# Swaps in a minibinder against inosine-5'-monophosphate dehydrogenase

The target was inosine-5'-monophosphate dehydrogenase: MNILFFLTPKSEVAYVYDTDTLRQAIEKMENHRHASIPVISRKEGRYIGTLTEGDLLWYIKEHGDLSVHRAEDVSIMEVPRNCDNEPVDVDVDMENLLNKAMNQNFVPIIDDRDRFIGIITRKALIQYLCRKLVTVQLEAGGMSIR

The starting minibinder was: MSISEKIREIRKLLRELLRAYEEEEREGGENGDYDADYDEDNDKIQYLFQRLVRLYMRFMEELAREARRQ

Structure prediction before any mutation:
Amino acid sequence: MNILFFLTPKSEVAYVYDTDTLRQAIEKMENHRHASIPVISRKEGRYIGTLTEGDLLWYIKEHGDLSVHRAEDVSIMEVPRNCDNEPVDVDVDMENLLNKAMNQNFVPIIDDRDRFIGIITRKALIQYLCRKLVTVQLEAGGMSIR
Amino acid sequence: MSISEKIREIRKLLRELLRAYEEEEREGGENGDYDADYDEDNDKIQYLFQRLVRLYMRFMEELAREARRQ
């Protein structure tokens, strides 16, 4: 199956740009209730990494309490990210995609120029595996009968 | 573990995962927009998903080996 069939396209994904301030990122994550969010290059549309609430908490702990004015002065690119979700190319095979999803809540999908085209979630993969398992069980049953 | 037993185990994990998503979405639905796949710290779903993928991969590898023998 083409993995694009399971894609949540960029237009449907909440993300932040590398040019966003820390305040803008916090507000966007709060409005969408997302604990992690993709970071995209505004100029090139490239996937940069994944910003998490844990990253924000660590930054606040290391740099003291943030005020509204200080959060407006801090670029999100100044916040160290502990672990970026690793992207895969749109041509990835299912096994490699599943391996990535074992350790990442979502898998960023990029094209051959590293541009962000969307994400694939664990839920989408689970639904695929449900269909795949039915097919495999029918094939295994056929082999037993024969 | 036999092929039939592996299929049953995989199906059980799939049901557990789907129930976990339904429970999380139902509880978050009171707020209208919670998505478990954007919660990096959802340990239950991650644990179940990791188990599922490992078992599925081993199962697919065994099927491939059986096909080569025939």

Every structure and binding verdict here came from computational prediction, not measurement.

## N31W/M57H

The sequence containing N31W/M57H was predicted to bind more loosely, so the start remained the working design. On the binder's second helix, Met57 had rested against target Glu95 and Leu98. His57 kept Glu95 and hydrogen-bonded to target Asn99, but left Leu98. Losing that nonpolar contact may have hurt, although Trp31, in a loop with no lasting hold on the target, could also have contributed.

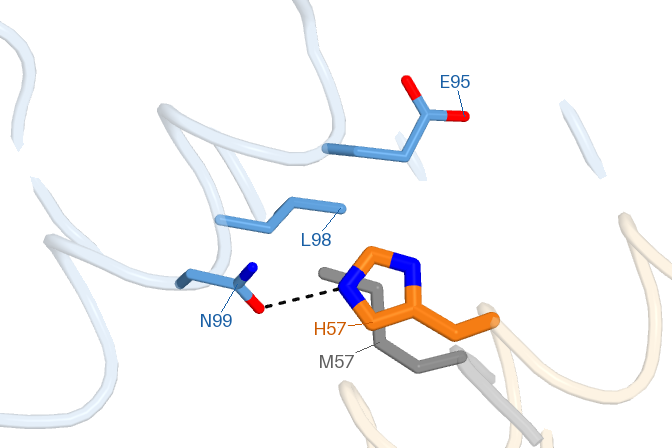
M57H, with the old side chain in gray, the new one in orange, and target Glu95, Leu98 and Asn99 in blue. In every panel, a dashed line is a polar contact in that particular model; the description keeps to bonds found in a majority of the models.

## I7M/I10M/Y21F/F49L

I7M/I10M/Y21F/F49L probably impaired binding severely, going by the prediction, and was dropped. The mutant could not be placed reliably on the target. Binder Ile7 and Ile10 had touched target Leu133, and binder Tyr21 had met target Lys123 and Ile126. Binder Phe49 had sat among target Ala101, Met102, Arg122, Leu125 and Ile126, a pocket that the smaller leucine might underfill.

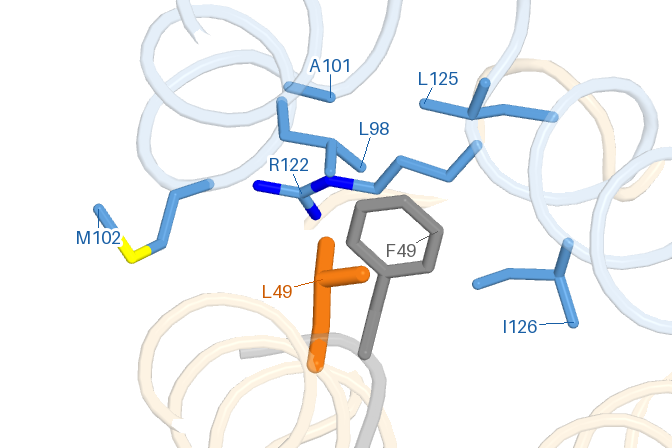
F49L beside target Ala101, Met102, Arg122, Leu125 and Ile126.

## I3L

I3L was expected to improve binding and entered the working design. On the binder's first helix, Ile3 had only grazed target Ala140, and Leu3 made no consistent contact. Binder Ile7 also lost its packing with target Gln137, so the contacts did not explain the gain.

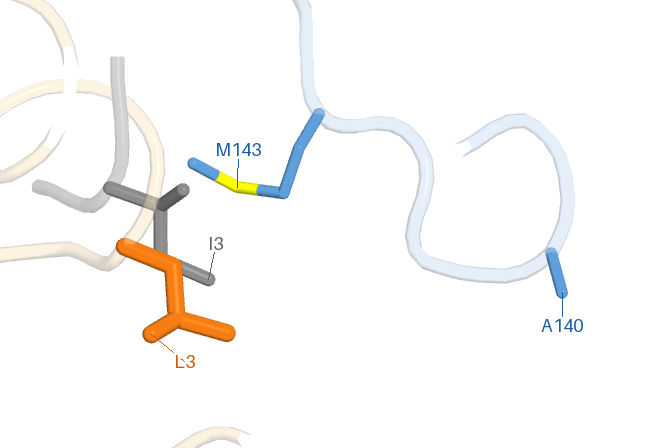
I3L with target Ala140 and Met143.

## R11F/L14I/G28M/E40P

Once R11F/L14I/G28M/E40P was made, the modelled interaction was strengthened, and all four swaps were carried forward. On the first helix, Arg11 had reached target Ile145 and Arg146. Phe11 instead lay against target Cys130, Leu133 and Val134, a nonpolar patch suited to an aromatic ring. Binder Ile14 kept target Cys130 and traded Leu129 for Ile126.

Binder Met28 leaned on target Arg33, where glycine had offered a backbone hydrogen bond. In the loop, Pro40 brushed target Asn105, whereas Glu40 had no regular partner. No single swap could be credited from this mutant.

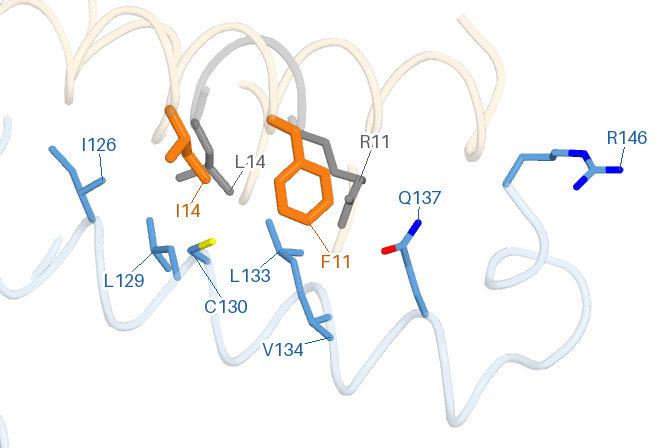
R11F and L14I with target Ile126, Leu129, Cys130, Leu133, Val134 and Arg146.

## Q46D/Q50N

Q46D/Q50N appeared inconsequential for predicted binding and was not kept. On the second helix, Asp46 replaced the glutamine's hydrogen bond and packing against target Arg122 with a salt bridge. Binder Asn50 still touched target Met102 and bonded to its backbone, but the shorter amide lost the hydrogen bond to target Asn103.

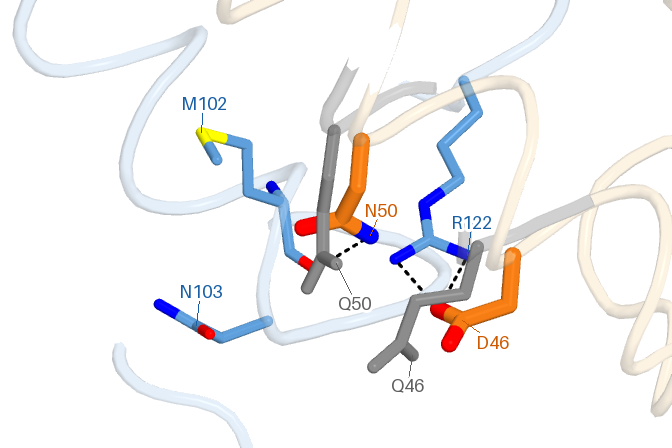
Q46D and Q50N with target Met102, Asn103 and Arg122.

## Q46D

The sequence containing Q46D alone was predicted to bind about as tightly as the working design, which stayed unchanged. Binder Asp46 again formed a salt bridge with target Arg122, apparently worth no more than the glutamine's contacts. By comparison with the previous mutant, Q50N also seemed to matter little.

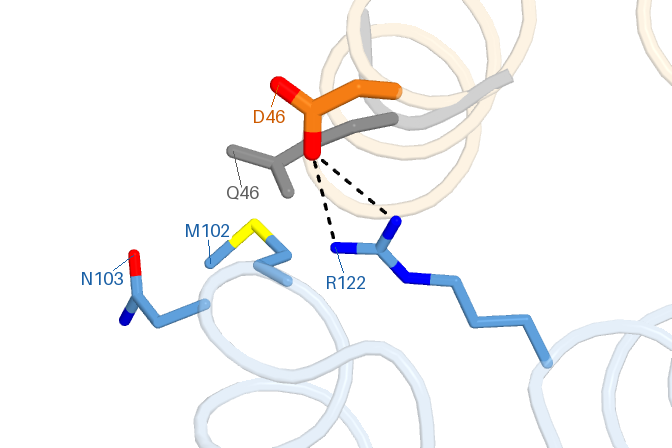
Q46D with target Met102, Asn103 and Arg122.

## Y21E/D33Q/D35I/M57N

As modelled, Y21E/D33Q/D35I/M57N probably impaired binding greatly, and it was discarded. Binder Tyr21 had lain against target Lys123 and Ile126, while Glu21 only skimmed target Arg122 and Lys123. Binder Asn57 gave up the methionine's contacts with target Glu95 and Leu98.

The binder also settled differently. Its previously free position 33 reached target Ser11 through Ala14, and its Ile35 replaced a hydrogen bond to target His32 with packing there. These loop contacts seemingly could not repay the losses on the helices.

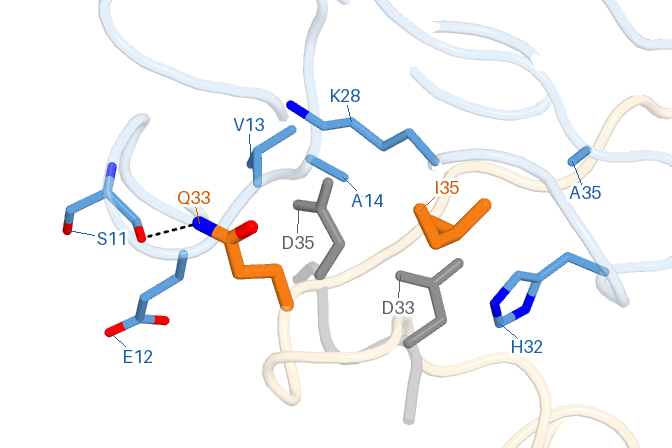
D35I and D33Q with target Ser11 through Ala14, His32 and Ala35, the old binder overlaid on the new pose.

## D37A/F49I

D37A/F49I was expected to weaken binding and was rejected. In the loop, Asp37 had touched target Val13 and bonded to the backbone of Ala14, whereas Ala37 merely grazed target Asn105 and Phe106. Binder Ile49 retained target Met102, Arg122 and Ile126 but lost Ala101 and Leu125. Either the missing hydrogen bond or the emptier pocket could have been responsible.

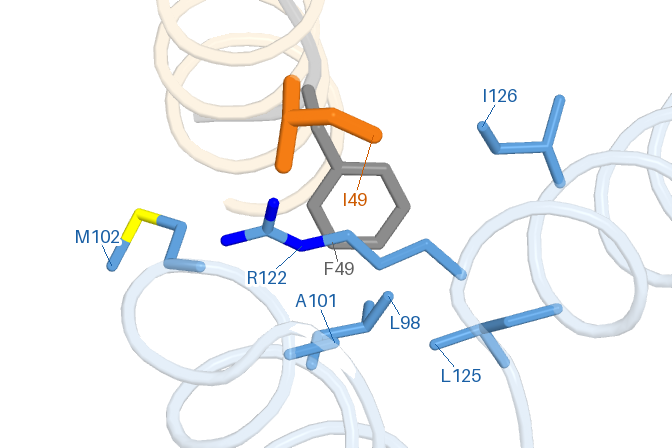
F49I among target Ala101, Met102, Arg122, Leu125 and Ile126.

## E30L/D41Q

With E30L/D41Q in place, the computed interaction was strengthened, and both swaps joined the working design. Neither loop residue did much directly. Leu30 brushed target Arg33 where Glu30 had been free, and Gln41 lost the aspartate's faint contacts with target Ala35 and Asn105.

Nearby, however, binder Asp35 gained a salt bridge to target Lys123, and binder Asp37 engaged target Asn105 and Thr121. Removing two negative charges may have let this acidic loop settle more favorably.

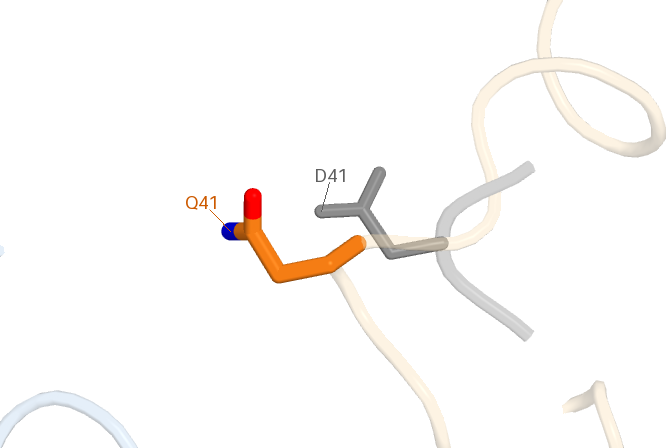
D41Q, with the old binder overlaid on the new pose and no target residue near enough to draw.

## Y56R/M57Y

Y56R/M57Y appeared highly detrimental to predicted binding and was dropped. On the second helix, Tyr56 had spanned target Leu98, Leu129, Lys132 and Leu133. Arg56 lost the last two while gaining a salt bridge to target Glu95, and binder Tyr57 lost the methionine's contact with that glutamate. A charge pair may have been poor compensation for a ring covering a largely nonpolar surface.

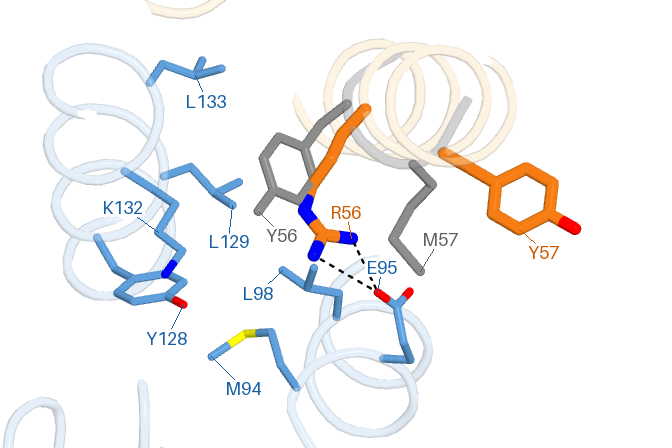
Y56R and M57Y with target Glu95, Leu98, Leu129, Lys132 and Leu133.

## Q50M/M57L

The sequence containing Q50M/M57L bound more loosely in the prediction and was set aside. Binder Met50 still touched target Met102 but could not reproduce the glutamine's hydrogen bonds to that residue's backbone and to target Asn103. Binder Leu57 met target Glu95 as methionine had. The lost amide was a plausible cause, though the loop also lost bonds to target Lys123 and Asn105.

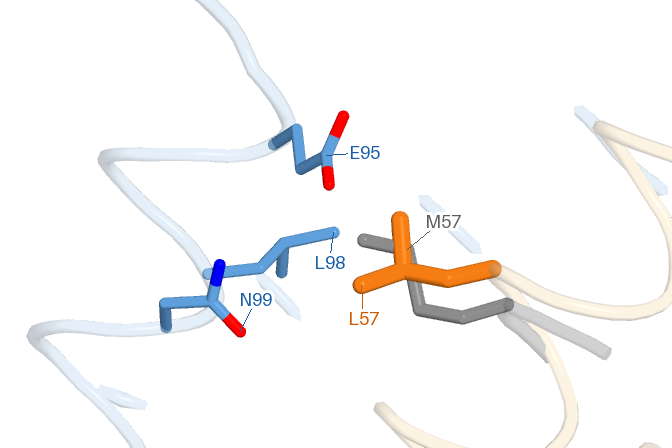
M57L with target Glu95, Leu98 and Asn99.

## D33H/D35T/Q50T/L52D

D33H/D35T/Q50T/L52D probably did great harm to binding, as computed, and was not kept. No dependable bound arrangement emerged. The swaps removed the acids that had paired with target Arg33 and Lys123, along with the amide bonded to target Met102 and Asn103. They also put a charge where binder Leu52 had met target Leu129, a likely penalty beside a hydrophobic side chain.

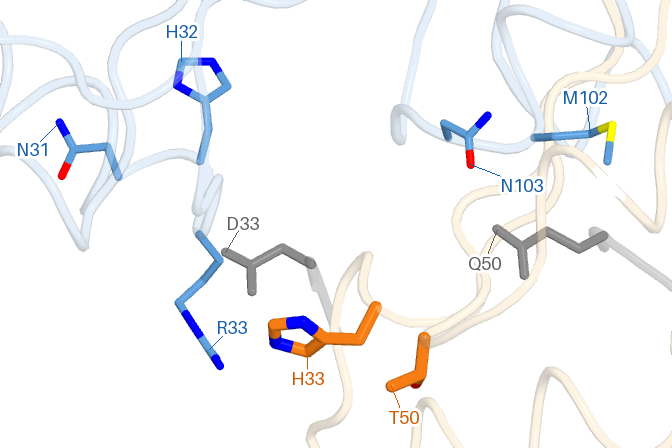
D33H and Q50T with target Arg33, Met102 and Asn103, the mutant overlaid on the earlier design's pose.

## L17K/L18N/Y21N/D33E

L17K/L18N/Y21N/D33E was expected to weaken binding sharply and was discarded. Its placement was too uncertain to read contacts from. Binder Leu17 and, marginally, Leu18 had covered target Ile126, while binder Tyr21 had lain along target Lys123. Making all three polar plausibly spoiled this face of the first helix. D33E preserved the charge that had paired with target Arg33, but lengthened the side chain.

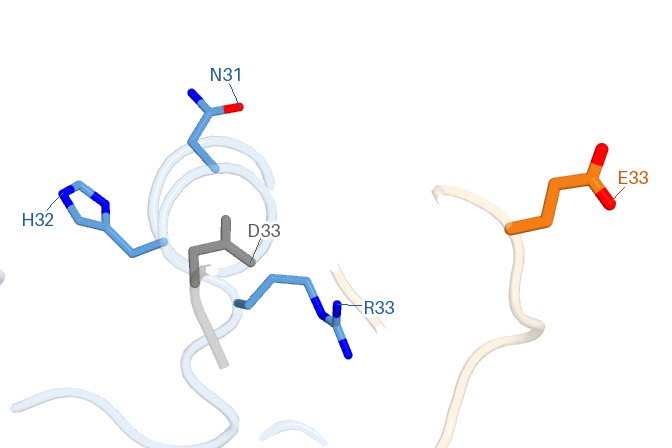
D33E with target Asn31, His32 and Arg33, the mutant overlaid on the earlier design's pose.

## D33L/M60Y

Once D33L/M60Y was made, the predicted interaction was undermined, so the working design stood. Binder Leu33 could not form the aspartate's salt bridge and only skimmed target His32 and Arg33. On the second helix, Tyr60 lost the methionine's slight contact with target Lys132. The missing charge pair seemed the likelier cause.

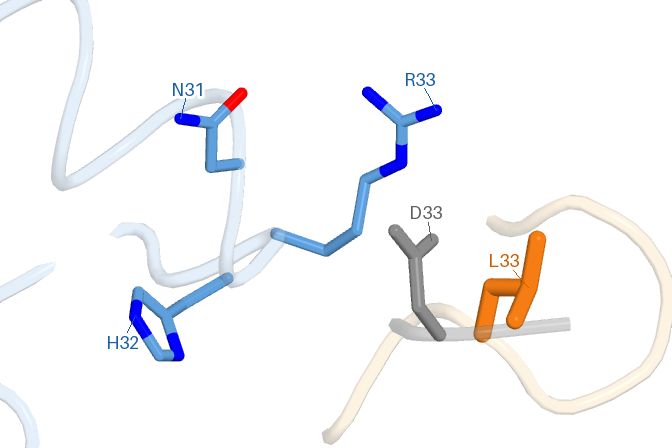
D33L with target Asn31, His32 and Arg33.

## I7F/M57F

I7F/M57F appeared to make little difference to modelled binding and was not adopted. Binder Phe7 added target Leu133 and Ile145 to the existing Gln137 contact, and binder Phe57 added target Leu98 and Asn99 to Glu95. Losses elsewhere, including binder Phe11's contact with target Cys130, may have offset the broader coverage.

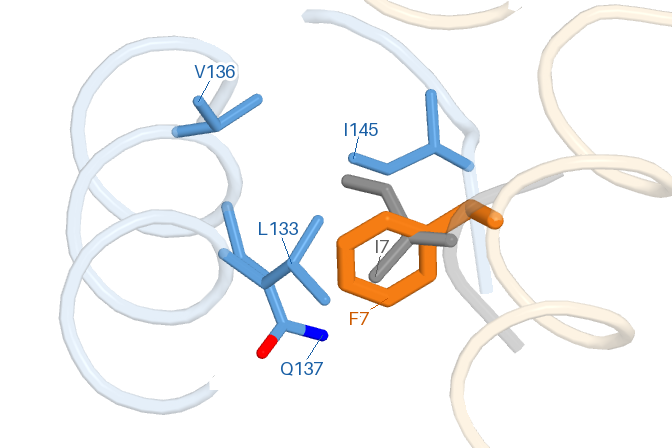
I7F with target Leu133, Val136, Gln137 and Ile145.

## D37E/F49G/Q50M/F59L

The sequence containing D37E/F49G/Q50M/F59L was predicted to bind far more loosely and was rejected. It yielded no trustworthy pose. Gly49 left nothing to fill the phenylalanine's pocket, and Met50 lacked the glutamine's hydrogen-bonding amide. Glu37 lengthened a residue that had fitted against target Thr121, Arg122 and Lys123, while Leu59 removed a ring from target Leu133 and Val136. Any of these binder changes could have contributed.

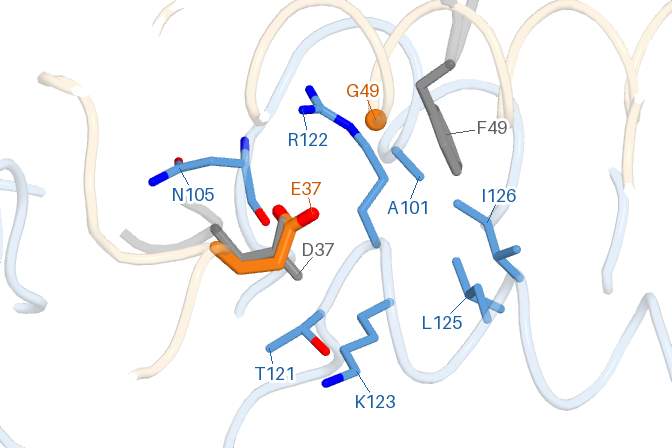
D37E and F49G with target Ala101, Asn105, Thr121, Arg122, Lys123, Leu125 and Ile126.

## P40A

P40A probably impaired binding, according to the prediction, so proline stayed. Binder Pro40 had nestled against target Ala35, Ser36 and Asn105, whereas Ala40 only grazed target Asn105 and Arg122. Binder Asp35 and Asp37 also lost their respective bonds to target Lys123 and Asn105. This lone swap suggested that the proline ring both supplied contact and held the loop in a useful shape.

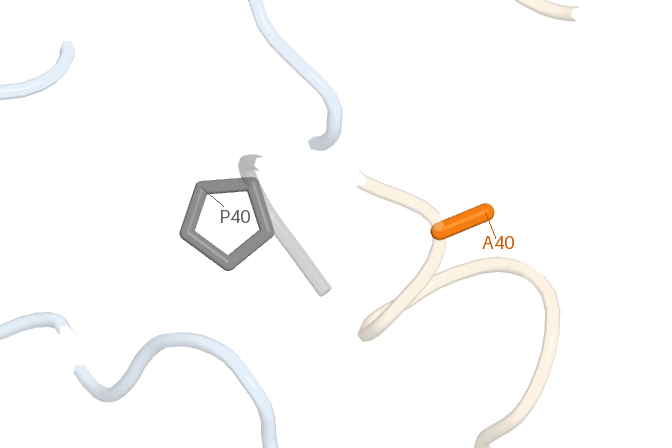
P40A, with the old binder overlaid on the new pose and no target residue close enough to show.

## D33G/Q46D

D33G/Q46D was expected to weaken binding and was dropped. Binder Gly33 lost the salt bridge to target Arg33, while binder Asp46 again paired with target Arg122. Since Q46D alone had been neutral, albeit in an earlier working design, D33G was the likelier cause, perhaps through lost charge or a floppier loop.

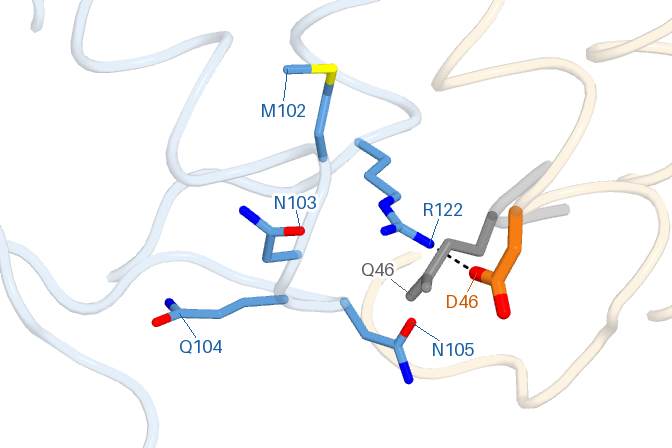
Q46D with target Met102 through Asn105 and Arg122.

## D37W/L52W

After D37W/L52W, the computed interaction was severely undermined, and neither swap was kept. Binder Asp37 had bonded to the backbone of target Arg122 and Lys123. The bulky Trp37 instead lay among target Thr8, Val13, His34, Phe106 and Ile119, and the binder moved. Its Tyr38 lost contacts with target His34 and Ala35, suggesting that the tryptophan had disrupted the loop's fit. Binder Trp52 still met target Leu129, though its size may also have mattered.

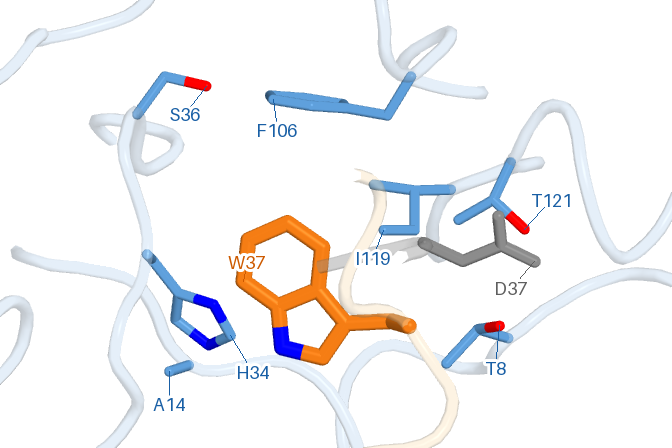
D37W with target Thr8, His34, Phe106, Ile119 and Thr121, the old binder overlaid on the new pose.

## I3L/R11F/L14I/G28M/E30L/E40P/D41Q

The best design overall carried these seven swaps. It was predicted to bind far better than the start, with a confidently modelled interface.

Its sequence was: MSLSEKIREIFKLIRELLRAYEEEEREMGLNGDYDADYDPQNDKIQYLFQRLVRLYMRFMEELAREARRQ

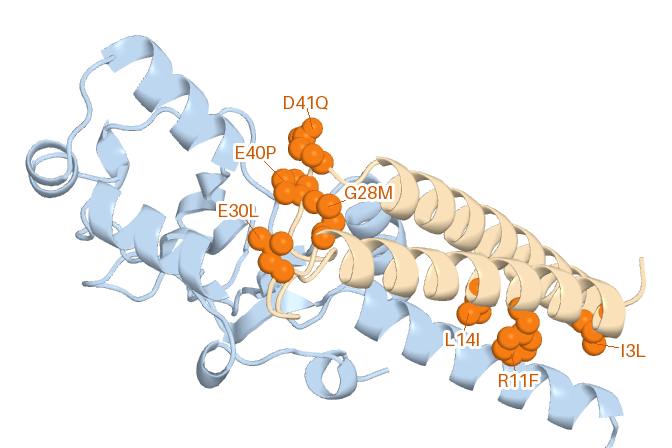
The whole final complex, with the target in pale blue, the binder in pale orange, and side chains that differ from the start as orange spheres.

## What the predictions favored

The predictions favored a nonpolar face on both binder helices, covering target Leu98, Met102, Ile126, Leu129, Cys130 and Leu133. The binder supplied aromatic rings at Phe11, Phe49, Tyr56 and Phe59, supported by aliphatic Ile10, Ile14, Leu17, Leu52 and Val53, while its Tyr21 lay along target Lys123. An amide at binder position 50 suited the target's Met102 backbone, and either glutamine or aspartate at binder position 46 suited target Arg122.

In the binder's loop, they favored short acids, with Asp33 facing target Arg33, Asp35 facing target Lys123, and Asp37 against the target backbone at Arg122 and Lys123. Binder Tyr38, never swapped, paired its backbone with target Ala35 and Ser36, and proline outperformed alanine at binder position 40.

The changes to avoid in the binder were shrinking Phe49, putting charged or small polar residues on the nonpolar face, and replacing the loop's contacting aspartates or its proline. Except for the proline, these warnings rested on combined swaps. Extra contacts alone, as with phenylalanines at binder positions 7 and 57, did not ensure better predicted binding.